# A Minibinder on a Lysobacter Tetratricopeptide Repeat Protein

The target is a tetratricopeptide repeat protein from Lysobacter, one of a family whose stacked helices often serve as docking surfaces for other proteins. The sequence here may be a single domain of it.

Target sequence: MTNYYLRQQLDSAIEEINSGSCSVAKGILEPLIRLLVPEAIYLYSTFSVADSESDADFEMRSVSLLNDAAMLGYAPAMYALGTHYESGDVIDRDMNRAEILFSSAAAQGHMRSKFRYGLILLDDQRENSRDKAKSLIREAAEGGVEDAADFLKELEQ

The binder is a 67-residue minibinder.

Starting binder sequence: SGETAFERYVRATGDAEAADEIYRKAYEELGFTPEEIELIFAISEKYNPDLPPDEFEAILRRRAGVQ

Backbone model:
Amino acid sequence: MTNYYLRQQLDSAIEEINSGSCSVAKGILEPLIRLLVPEAIYLYSTFSVADSESDADFEMRSVSLLNDAAMLGYAPAMYALGTHYESGDVIDRDMNRAEILFSSAAAQGHMRSKFRYGLILLDDQRENSRDKAKSLIREAAEGGVEDAADFLKELEQ
Amino acid sequence: SGETAFERYVRATGDAEAADEIYRKAYEELGFTPEEIELIFAISEKYNPDLPPDEFEAILRRRAGVQ
Repeated sequence: MTNYYLRQQLDSAIEEINSGSCSVAKGILEPLIRLLVPEAIYLYSTFSVADSESDADFEMRSVSLLNDAAMLGYAPAMYALGTHYESGDVIDRDMNRAEILFSSAAAQGHMRSKFRYGLILLDDQRENSRDKAKSLIREAAEGGVEDAADFLKELEQ
Repeated sequence: SGETAFERYVRATGDAEAADEIYRKAYEELGFTPEEIELIFAISEKYNPDLPPDEFEAILRRRAGVQ
């Protein structure tokens, strides 16, 4: 079964990443990346094998992988790429692209993206954006996003 | 125009199954087995069924190491 095999391999790769066995994790992920498994593409964006590349090369590879996983519809990659466009630290800042990525991930139920998209809508002067923004931030808080809960709590003071 | 043969065929006929066959042949040329090709299609349909086929192929070639 495709889903069972893929989940088992992805869980193994996550365990190796968490234990610092990045070379082993890469070996598990490479065949899955070749098949365009979006979670595998995302996971490989999050780490570098020691001494295999410069920090600059890692940053370029990471953004390229995030872009591919986001184009394949993987909400965590949309969120991560969105935060890059929002900060402008690795790639040039582009809030229009960040909003598109956060709203797409939020539509899939990604809670941190609901919070980020809600904050963008609060800054927006578009009609009826305010109610949608408050709803998104509340959903994110209820979904466990601590920053969203803190934001709502500060509004009450 | 700049559209691929795949895009032209689907636009003209509305037959996505024939379009899938064009891509199956391309993926076989890249060295994918039939089982791998079915996995690739299943993954694409699950996550982003609206991704344009030429963009999907570009990602596939980039990640398969064929440039």

How does the starting design sit? Its third and fourth helices, with the loops beside them, cover a mostly greasy patch of the target: Leu35, Leu36, Val37, Pro38, Met71 and Leu72. In the model, binder residues Ile40, Ile43, Tyr47, Leu51, Phe56, Ile59 and Leu60 rest on that patch. Charged pairs lie at its edge: binder Glu36 with target Arg34, and binder Arg62 and Arg63 with target Asp68. Binder Asn48 adds a hydrogen bond to the backbone of target Met71.

The structures are computed, and every verdict below comes from predicted interface scores, not from measured affinities. Each round is compared with the running best, the design that holds the lead at that moment.

## Round 1: I59V and L60Y

Both residues are in the binder's helix 4. Ile59 touches the target's Leu36, Asp68, Met71 and Leu72, while Leu60 touches Leu36. What happens when the first is trimmed and the second becomes a larger aromatic with a hydroxyl?

Result: predicted affinity decreases sharply, and the starting design stays the running best. The model settles on no trustworthy placement, so there are no new contacts to read. Both side chains change size against a greasy surface, which may spoil the fit, but the pair can't be separated here.

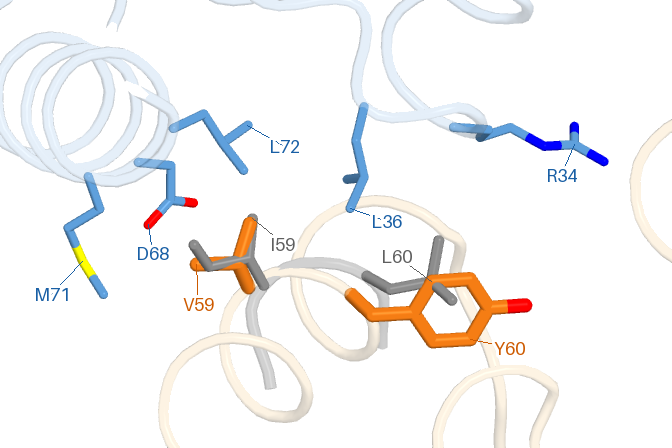
Close-up of I59V and L60Y, old side chains gray and new ones orange, with the target's Arg34, Leu36, Asp68, Met71 and Leu72 in blue. The close-ups each come from a single predicted structure, whose polar contacts are dashed; some don't hold up in repeat predictions, and the text doesn't count them.

## Round 2: I59P

Now Ile59 changes alone, with the same four target neighbors at stake: Leu36, Asp68, Met71 and Leu72. Can proline take its place in the middle of a helix?

Result: the variant is far inferior by the score, and the running best is unchanged. Again no reliable pose emerges. Proline fits poorly inside helices, so a disturbed helix 4 is a likely reason.

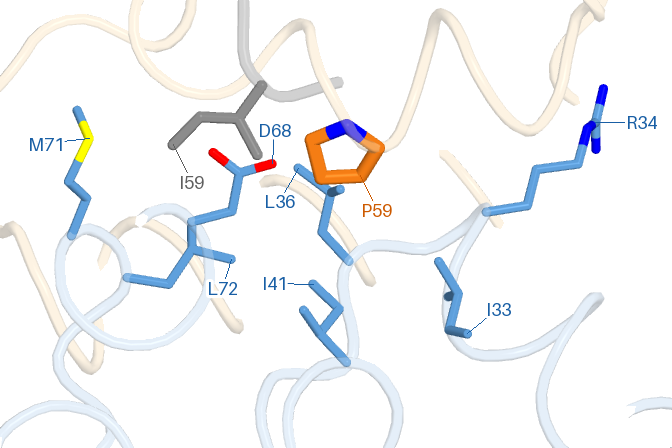
Close-up of I59P, laid onto the earlier design's pose, with the target's Ile33, Arg34, Leu36, Ile41, Asp68, Met71 and Leu72.

## Round 3: L51K

Leu51 is in the loop before helix 4 and rests against the target's Met71. Would a long, positively charged lysine do the same job?

Result: the design is predicted to bind much more weakly, so the running best holds. The model offers no dependable pose. Probably a charge is a poor partner for greasy Met71.

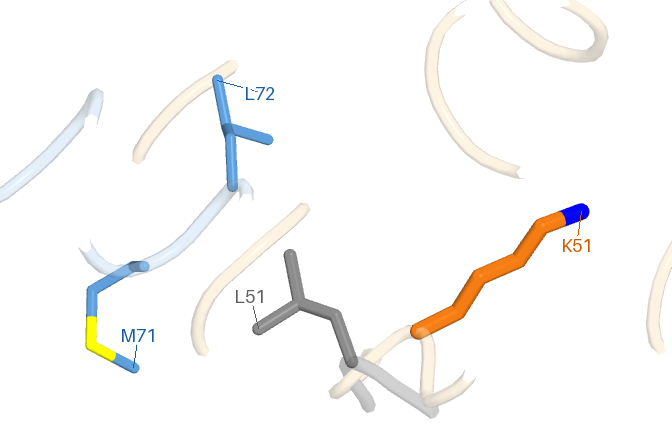
Close-up of L51K, with the target's Met71 and Leu72.

## Round 4: D20N and L39I

Asp20, in helix 2, has no steady contact with the target. Leu39, in helix 3, only grazes the target's Thr2 and Leu35. One substitution removes a charge, and the other reshapes a greasy side chain at nearly constant size. Does either matter?

Result: computed binding goes up, and this design becomes the running best. Ile39 now rests on the target's Met1 and Leu35, binder Glu35 hydrogen-bonds to the backbone of Met1, and binder Ile43 reaches Leu36. The added greasy contact at position 39 may help, though Asn20 came along and its share is unknown.

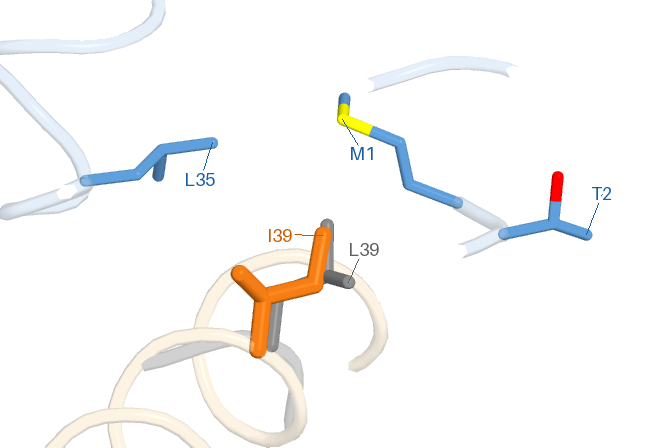
Close-up of L39I, with the target's Met1, Thr2 and Leu35.

## Round 5: I43V and L51I

In the running best, helix 3 residue Ile43 touches the target's Leu36, Val37 and Pro38, and loop residue Leu51 touches Met71. Both substitutions keep a greasy side chain. Is that enough?

Result: the pair is inferior by the score, and the running best stays in place. Val43 keeps Val37 and Pro38 but loses Leu36, while Ile51 holds Met71 and adds Leu72. Binder Arg63 gains a hydrogen bond to the backbone of target Ser64, but Glu35 and Ile39 both let go of Met1. Valine's smaller size could explain the lost Leu36 contact; the overall drop belongs to the pair.

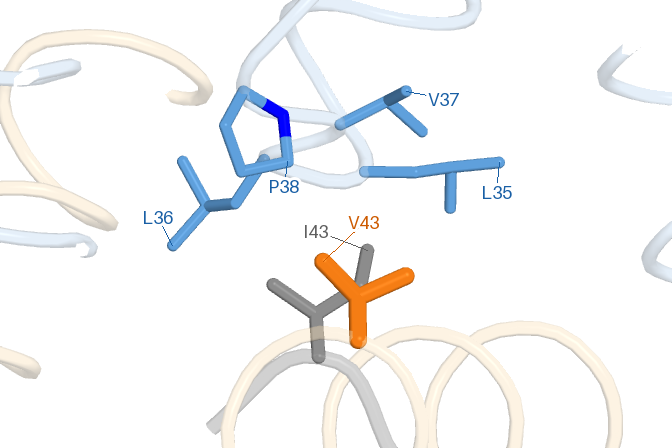
Close-up of I43V, with the target's Leu35, Leu36, Val37 and Pro38.

## Round 6: E55N

Glu55, in helix 4, lies against the target's Met71. Asparagine is shorter and carries no charge. How much can one such contact be worth?

Result: predicted affinity decreases by a wide margin, leaving the running best as it was. No believable pose comes back. Asparagine's shorter reach may cost the Met71 contact, but that alone hardly accounts for so large a fall.

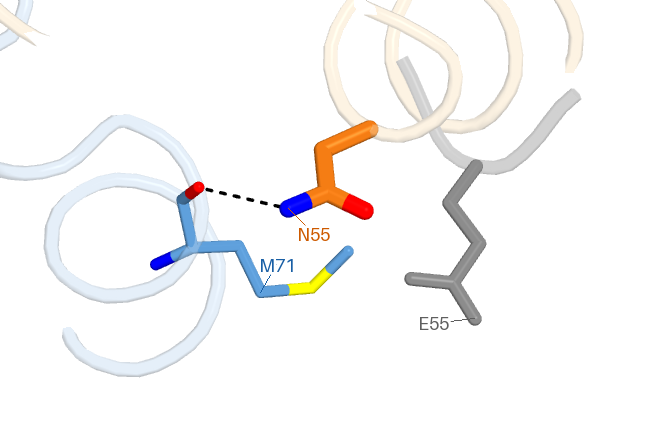
Close-up of E55N, with the target's Met71.

## Round 7: Y27K

Tyr27 is in helix 2 and makes no steady contact with the target. Can exchanging an aromatic ring for a positive charge there change anything?

Result: yes, and by a large step; the design is predicted to bind far more tightly and becomes the running best. Yet Lys27 doesn't steadily touch the target either. Elsewhere, the backbone of binder Leu30 gains a hydrogen bond to target Arg34, while Glu35 loses its bond to Met1 and Phe56 loses Leu72. These mixed shifts don't explain the gain.

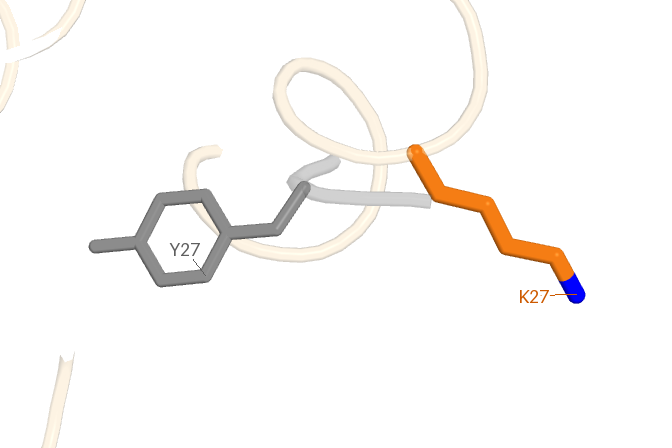
Close-up of Y27K, with no target residue near enough to be drawn.

## Round 8: L30E and F32M

Leu30, at the end of helix 2, offers its backbone to target Arg34 through a hydrogen bond. Phe32, in the next loop, lies on Arg34 and Leu35. What is lost if the first gains a negative charge and the second gives up its ring?

Result: computed binding hardly moves, and the running best is kept. Glu30 retains the backbone bond, which is reasonable, since the substitution changes only the side chain. Met32 still covers Arg34 but no longer Leu35, and binder Arg63 gains a bond to the backbone of target Ser64.

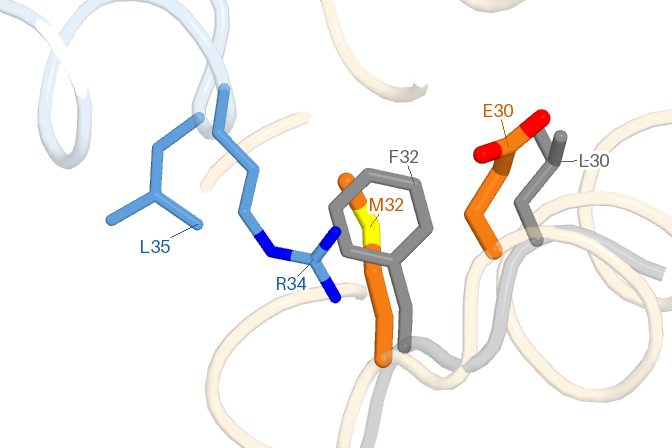
Close-up of F32M and L30E, with the target's Arg34 and Leu35.

## Round 9: I43Y and F56W

Ile43 touches the target's Leu36, Val37 and Pro38; Phe56, in helix 4, touches Leu36. Both positions now receive large aromatics. Does more surface mean better binding?

Result: the pair is far inferior by the score, and the running best stands. Oddly, the contacts look fuller: Tyr43 reaches the target's Leu6, Val37 and Pro38, Trp56 covers Leu36 and Leu72, and binder Tyr47 meets Gly73. Extra bulk may carry a cost that a contact list doesn't show, and this round can't say which residue brings it.

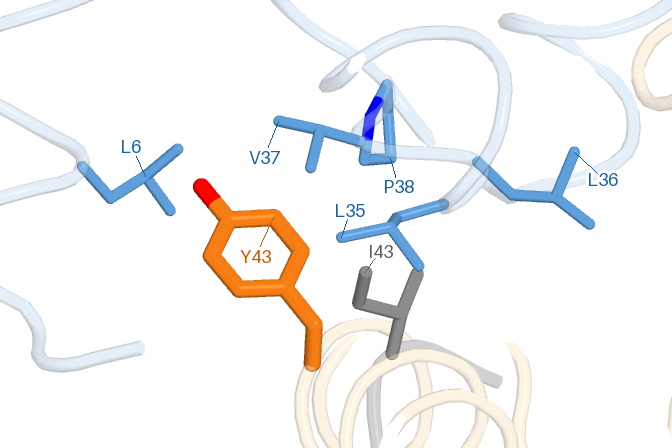
Close-up of I43Y, with the target's Leu6, Leu35, Leu36, Val37 and Pro38.

## Round 10: K46A

Lys46 is in helix 3 without a steady target contact. Is its charge missed when only a small alanine remains?

Result: predicted affinity is essentially level, so the running best remains. Ala46 doesn't steadily touch the target either. Around it, binder Tyr47 meets target Tyr74 and binder Val66 meets Glu30 and Ile33, while Ile39 leaves Leu35. A residue that makes no contact may simply have little to lose.

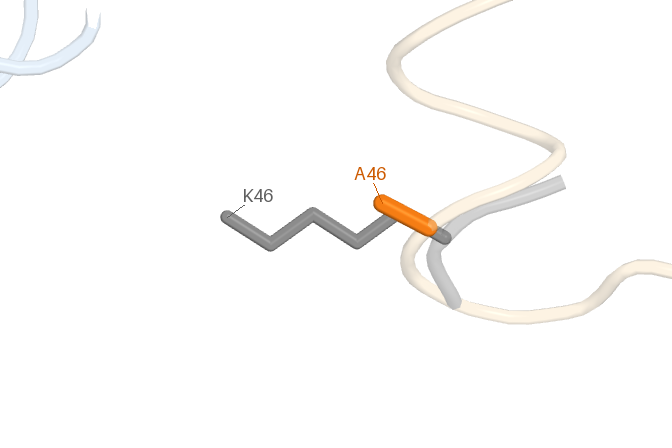
Close-up of K46A, with no target residue near enough to be drawn.

## Round 11: I59L and L60E

Back to helix 4, where Ile59 still touches the target's Leu36, Asp68, Met71 and Leu72, and Leu60 still touches Leu36. Leucine is a close relative of isoleucine; glutamate is no relative of leucine. Which fact prevails?

Result: the design is predicted to bind far more weakly, and the running best doesn't change. Once more there is no pose to trust. Glutamate's charge suits greasy Leu36 poorly, a plausible cause, though Leu59 may share the blame.

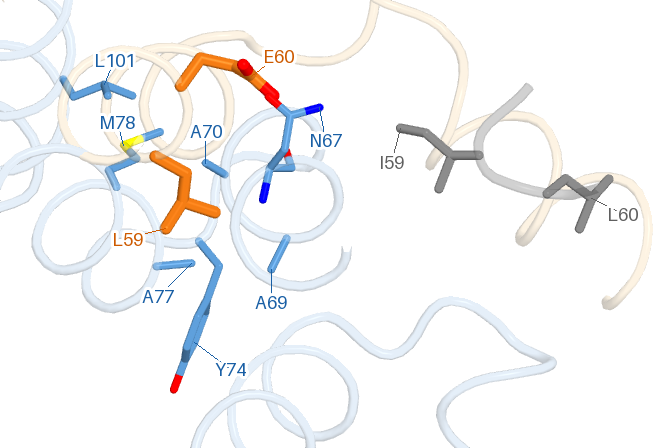
Close-up of I59L and L60E, laid onto the earlier design's pose, with the target's Asn67, Ala69, Ala70, Tyr74, Ala77, Met78 and Leu101.

## Round 12: G31S and L51M

Gly31, in a loop, just grazes the target's Arg34, and Leu51 rests on Met71. Can a small polar group and a flexible greasy chain stand in for them?

Result: the score is nearly unchanged, and the running best is retained. Ser31 still only grazes Arg34. Met51 moves from Met71 to Leu72, and binder Tyr47 gains Gly73, but Ile39 loses Leu35 and Ile43 loses Leu36. Methionine remains uncharged and greasy, which probably helps position 51 tolerate it.

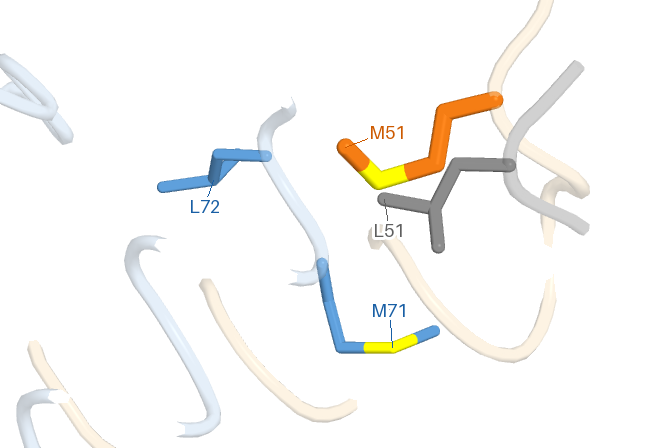
Close-up of L51M, with the target's Met71 and Leu72.

## Round 13: I43Y

Here is the tyrosine of round 9 without its tryptophan partner. Ile43 again starts on the target's Leu36, Val37 and Pro38. Was tyrosine the problem?

Result: computed binding stays about where it was, and so does the running best. Tyr43 again covers Leu6, Val37 and Pro38. Binder Glu35 bonds to the backbone of Met1 and Tyr47 meets Gly73 and Tyr74, while the backbone bond from Leu30 to Arg34 disappears. Tyrosine alone therefore doesn't account for the earlier collapse; F56W, alone or combined with it, is the likelier source.

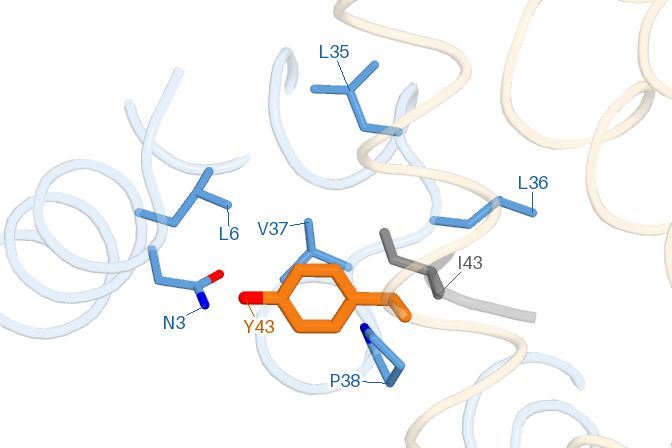
Close-up of I43Y, with the target's Asn3, Leu6, Leu35, Leu36, Val37 and Pro38.

## Round 14: F56A and L60I

Phe56 and Leu60, both in helix 4, each touch the target's Leu36. What if the first shrinks to alanine and the second merely changes shape?

Result: there is little difference by the score, and the running best carries on. Ala56 has no steady target contact, and Ile60 just grazes Leu36. Ile43 also loses Leu36, while the backbone bond to Arg34 passes from binder Leu30 to Gly31. Alanine is too small to replace the ring's contact, yet the prediction scarcely registers the loss.

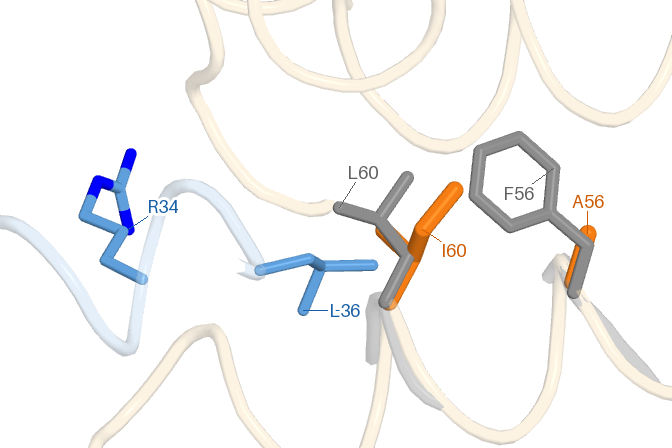
Close-up of L60I and F56A, with the target's Arg34 and Leu36.

## Round 15: S44Q and A64E

Ser44, in helix 3, has no steady target contact; Ala64, in helix 4, grazes the target's Arg34. Both become longer and more polar, and one gains a negative charge. Is there anything here to win?

Result: predicted affinity increases, and this design becomes the running best. Gln44 still makes no steady contact, and Glu64 still only grazes Arg34. Binder Arg63 gains a bond to the backbone of Ser64, while the Leu30 bond to Arg34 and the Ile43 contact with Leu36 are lost. A negative charge near positive Arg34 may be favorable, but the pair isn't separated.

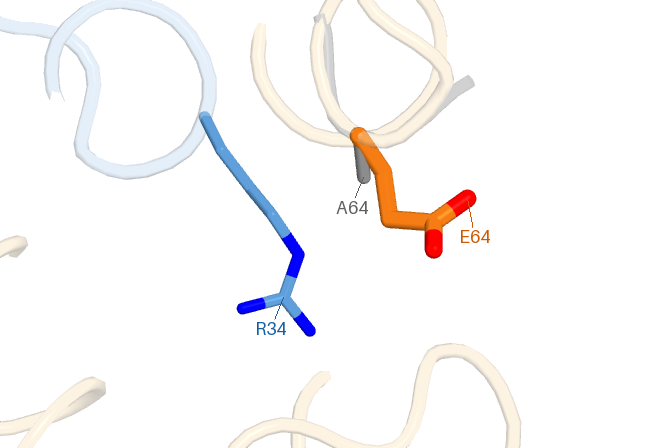
Close-up of A64E, with the target's Arg34.

## Round 16: L51R and R63Q

Leu51 touches the target's Met71. Arg63, in helix 4, does much more: it covers Ile33, Leu36 and Leu65, hydrogen-bonds to the side chain and backbone of Ser64, and forms a salt bridge with Asp68. Can the binder gain a charge at one place and give one up at the other?

Result: the variant is vastly inferior by the score, and the running best is untouched. The binder takes a different pose, in which neither Arg51 nor Gln63 has a steady target contact. Neutral glutamine can't form a salt bridge with Asp68, a likely part of the loss, though L51R may contribute too.

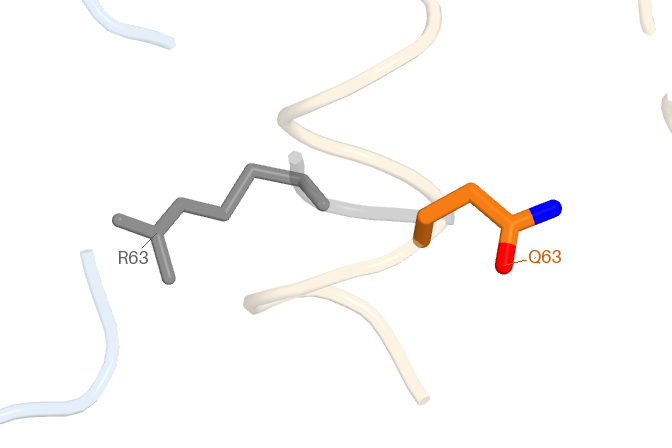
Close-up of R63Q, with the old binder laid onto the new pose and no target residue near enough to be drawn.

## Round 17: G31Y

Gly31 has no side chain to speak of and only grazes the target's Arg34. Does a large aromatic find something to hold?

Result: predicted affinity is practically the same, and the running best stays. Tyr31 also does no more than graze Arg34, so the added size appears to earn no useful contact.

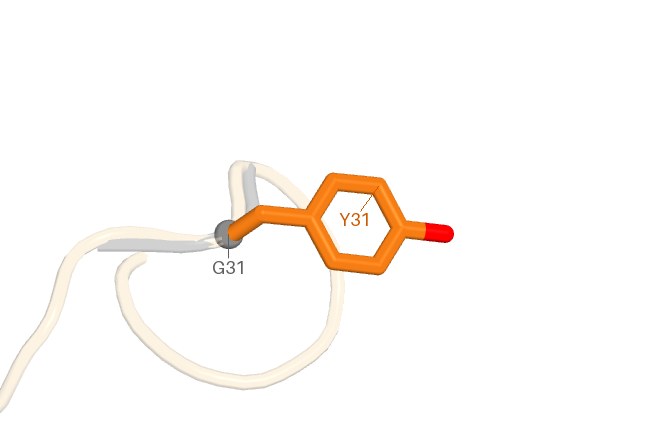
Close-up of G31Y, with no target residue near enough to be drawn.

## The overall best

The best design is the one from round 15. It carries D20N, Y27K, L39I, S44Q and A64E, and is predicted to bind far more tightly than the starting design.

Final binder sequence: SGETAFERYVRATGDAEAANEIYRKAKEELGFTPEEIEIIFAIQEKYNPDLPPDEFEAILRRREGVQ

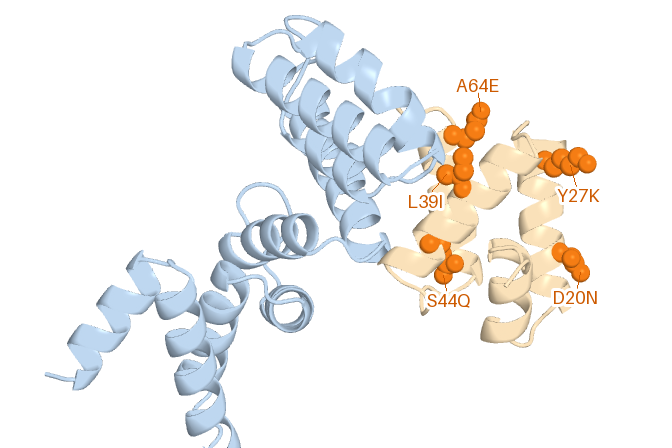
The whole final complex, target pale blue and binder pale orange, with the side chains that differ from the start as orange spheres.

## What this target wants from a binder

The predictions favor a greasy face on helices 3 and 4, set against the target's Leu35 to Pro38 and its Met71 and Leu72. Position 59 looks the most demanding: isoleucine is favored, and proline alone is enough to ruin the prediction. Valine and leucine also fail there, but only alongside changes at position 60. That neighbor tolerates isoleucine when paired with F56A, while tyrosine and glutamate appear only in failed pairs.

Position 51 favors an uncharged, greasy side chain. Lysine fails alone and arginine fails in a pair, methionine is tolerated in a pair, and isoleucine belongs to a pair that scores worse. Position 43 accepts isoleucine or tyrosine; valine is doubtful. At position 56, alanine passes in a pair, while tryptophan is best avoided.

At the charged edge, the predictions favor keeping Arg63 opposite the target's Asp68 and Ser64, though its loss was tested only together with L51R. Glu55 also deserves to stay, since asparagine alone is heavily penalized.

Finally, contacts don't tell the whole story. The largest single gain comes from Y27K, which never steadily touches the target, so positions away from the interface merit testing too. Whether any of these designs really binds remains unknown.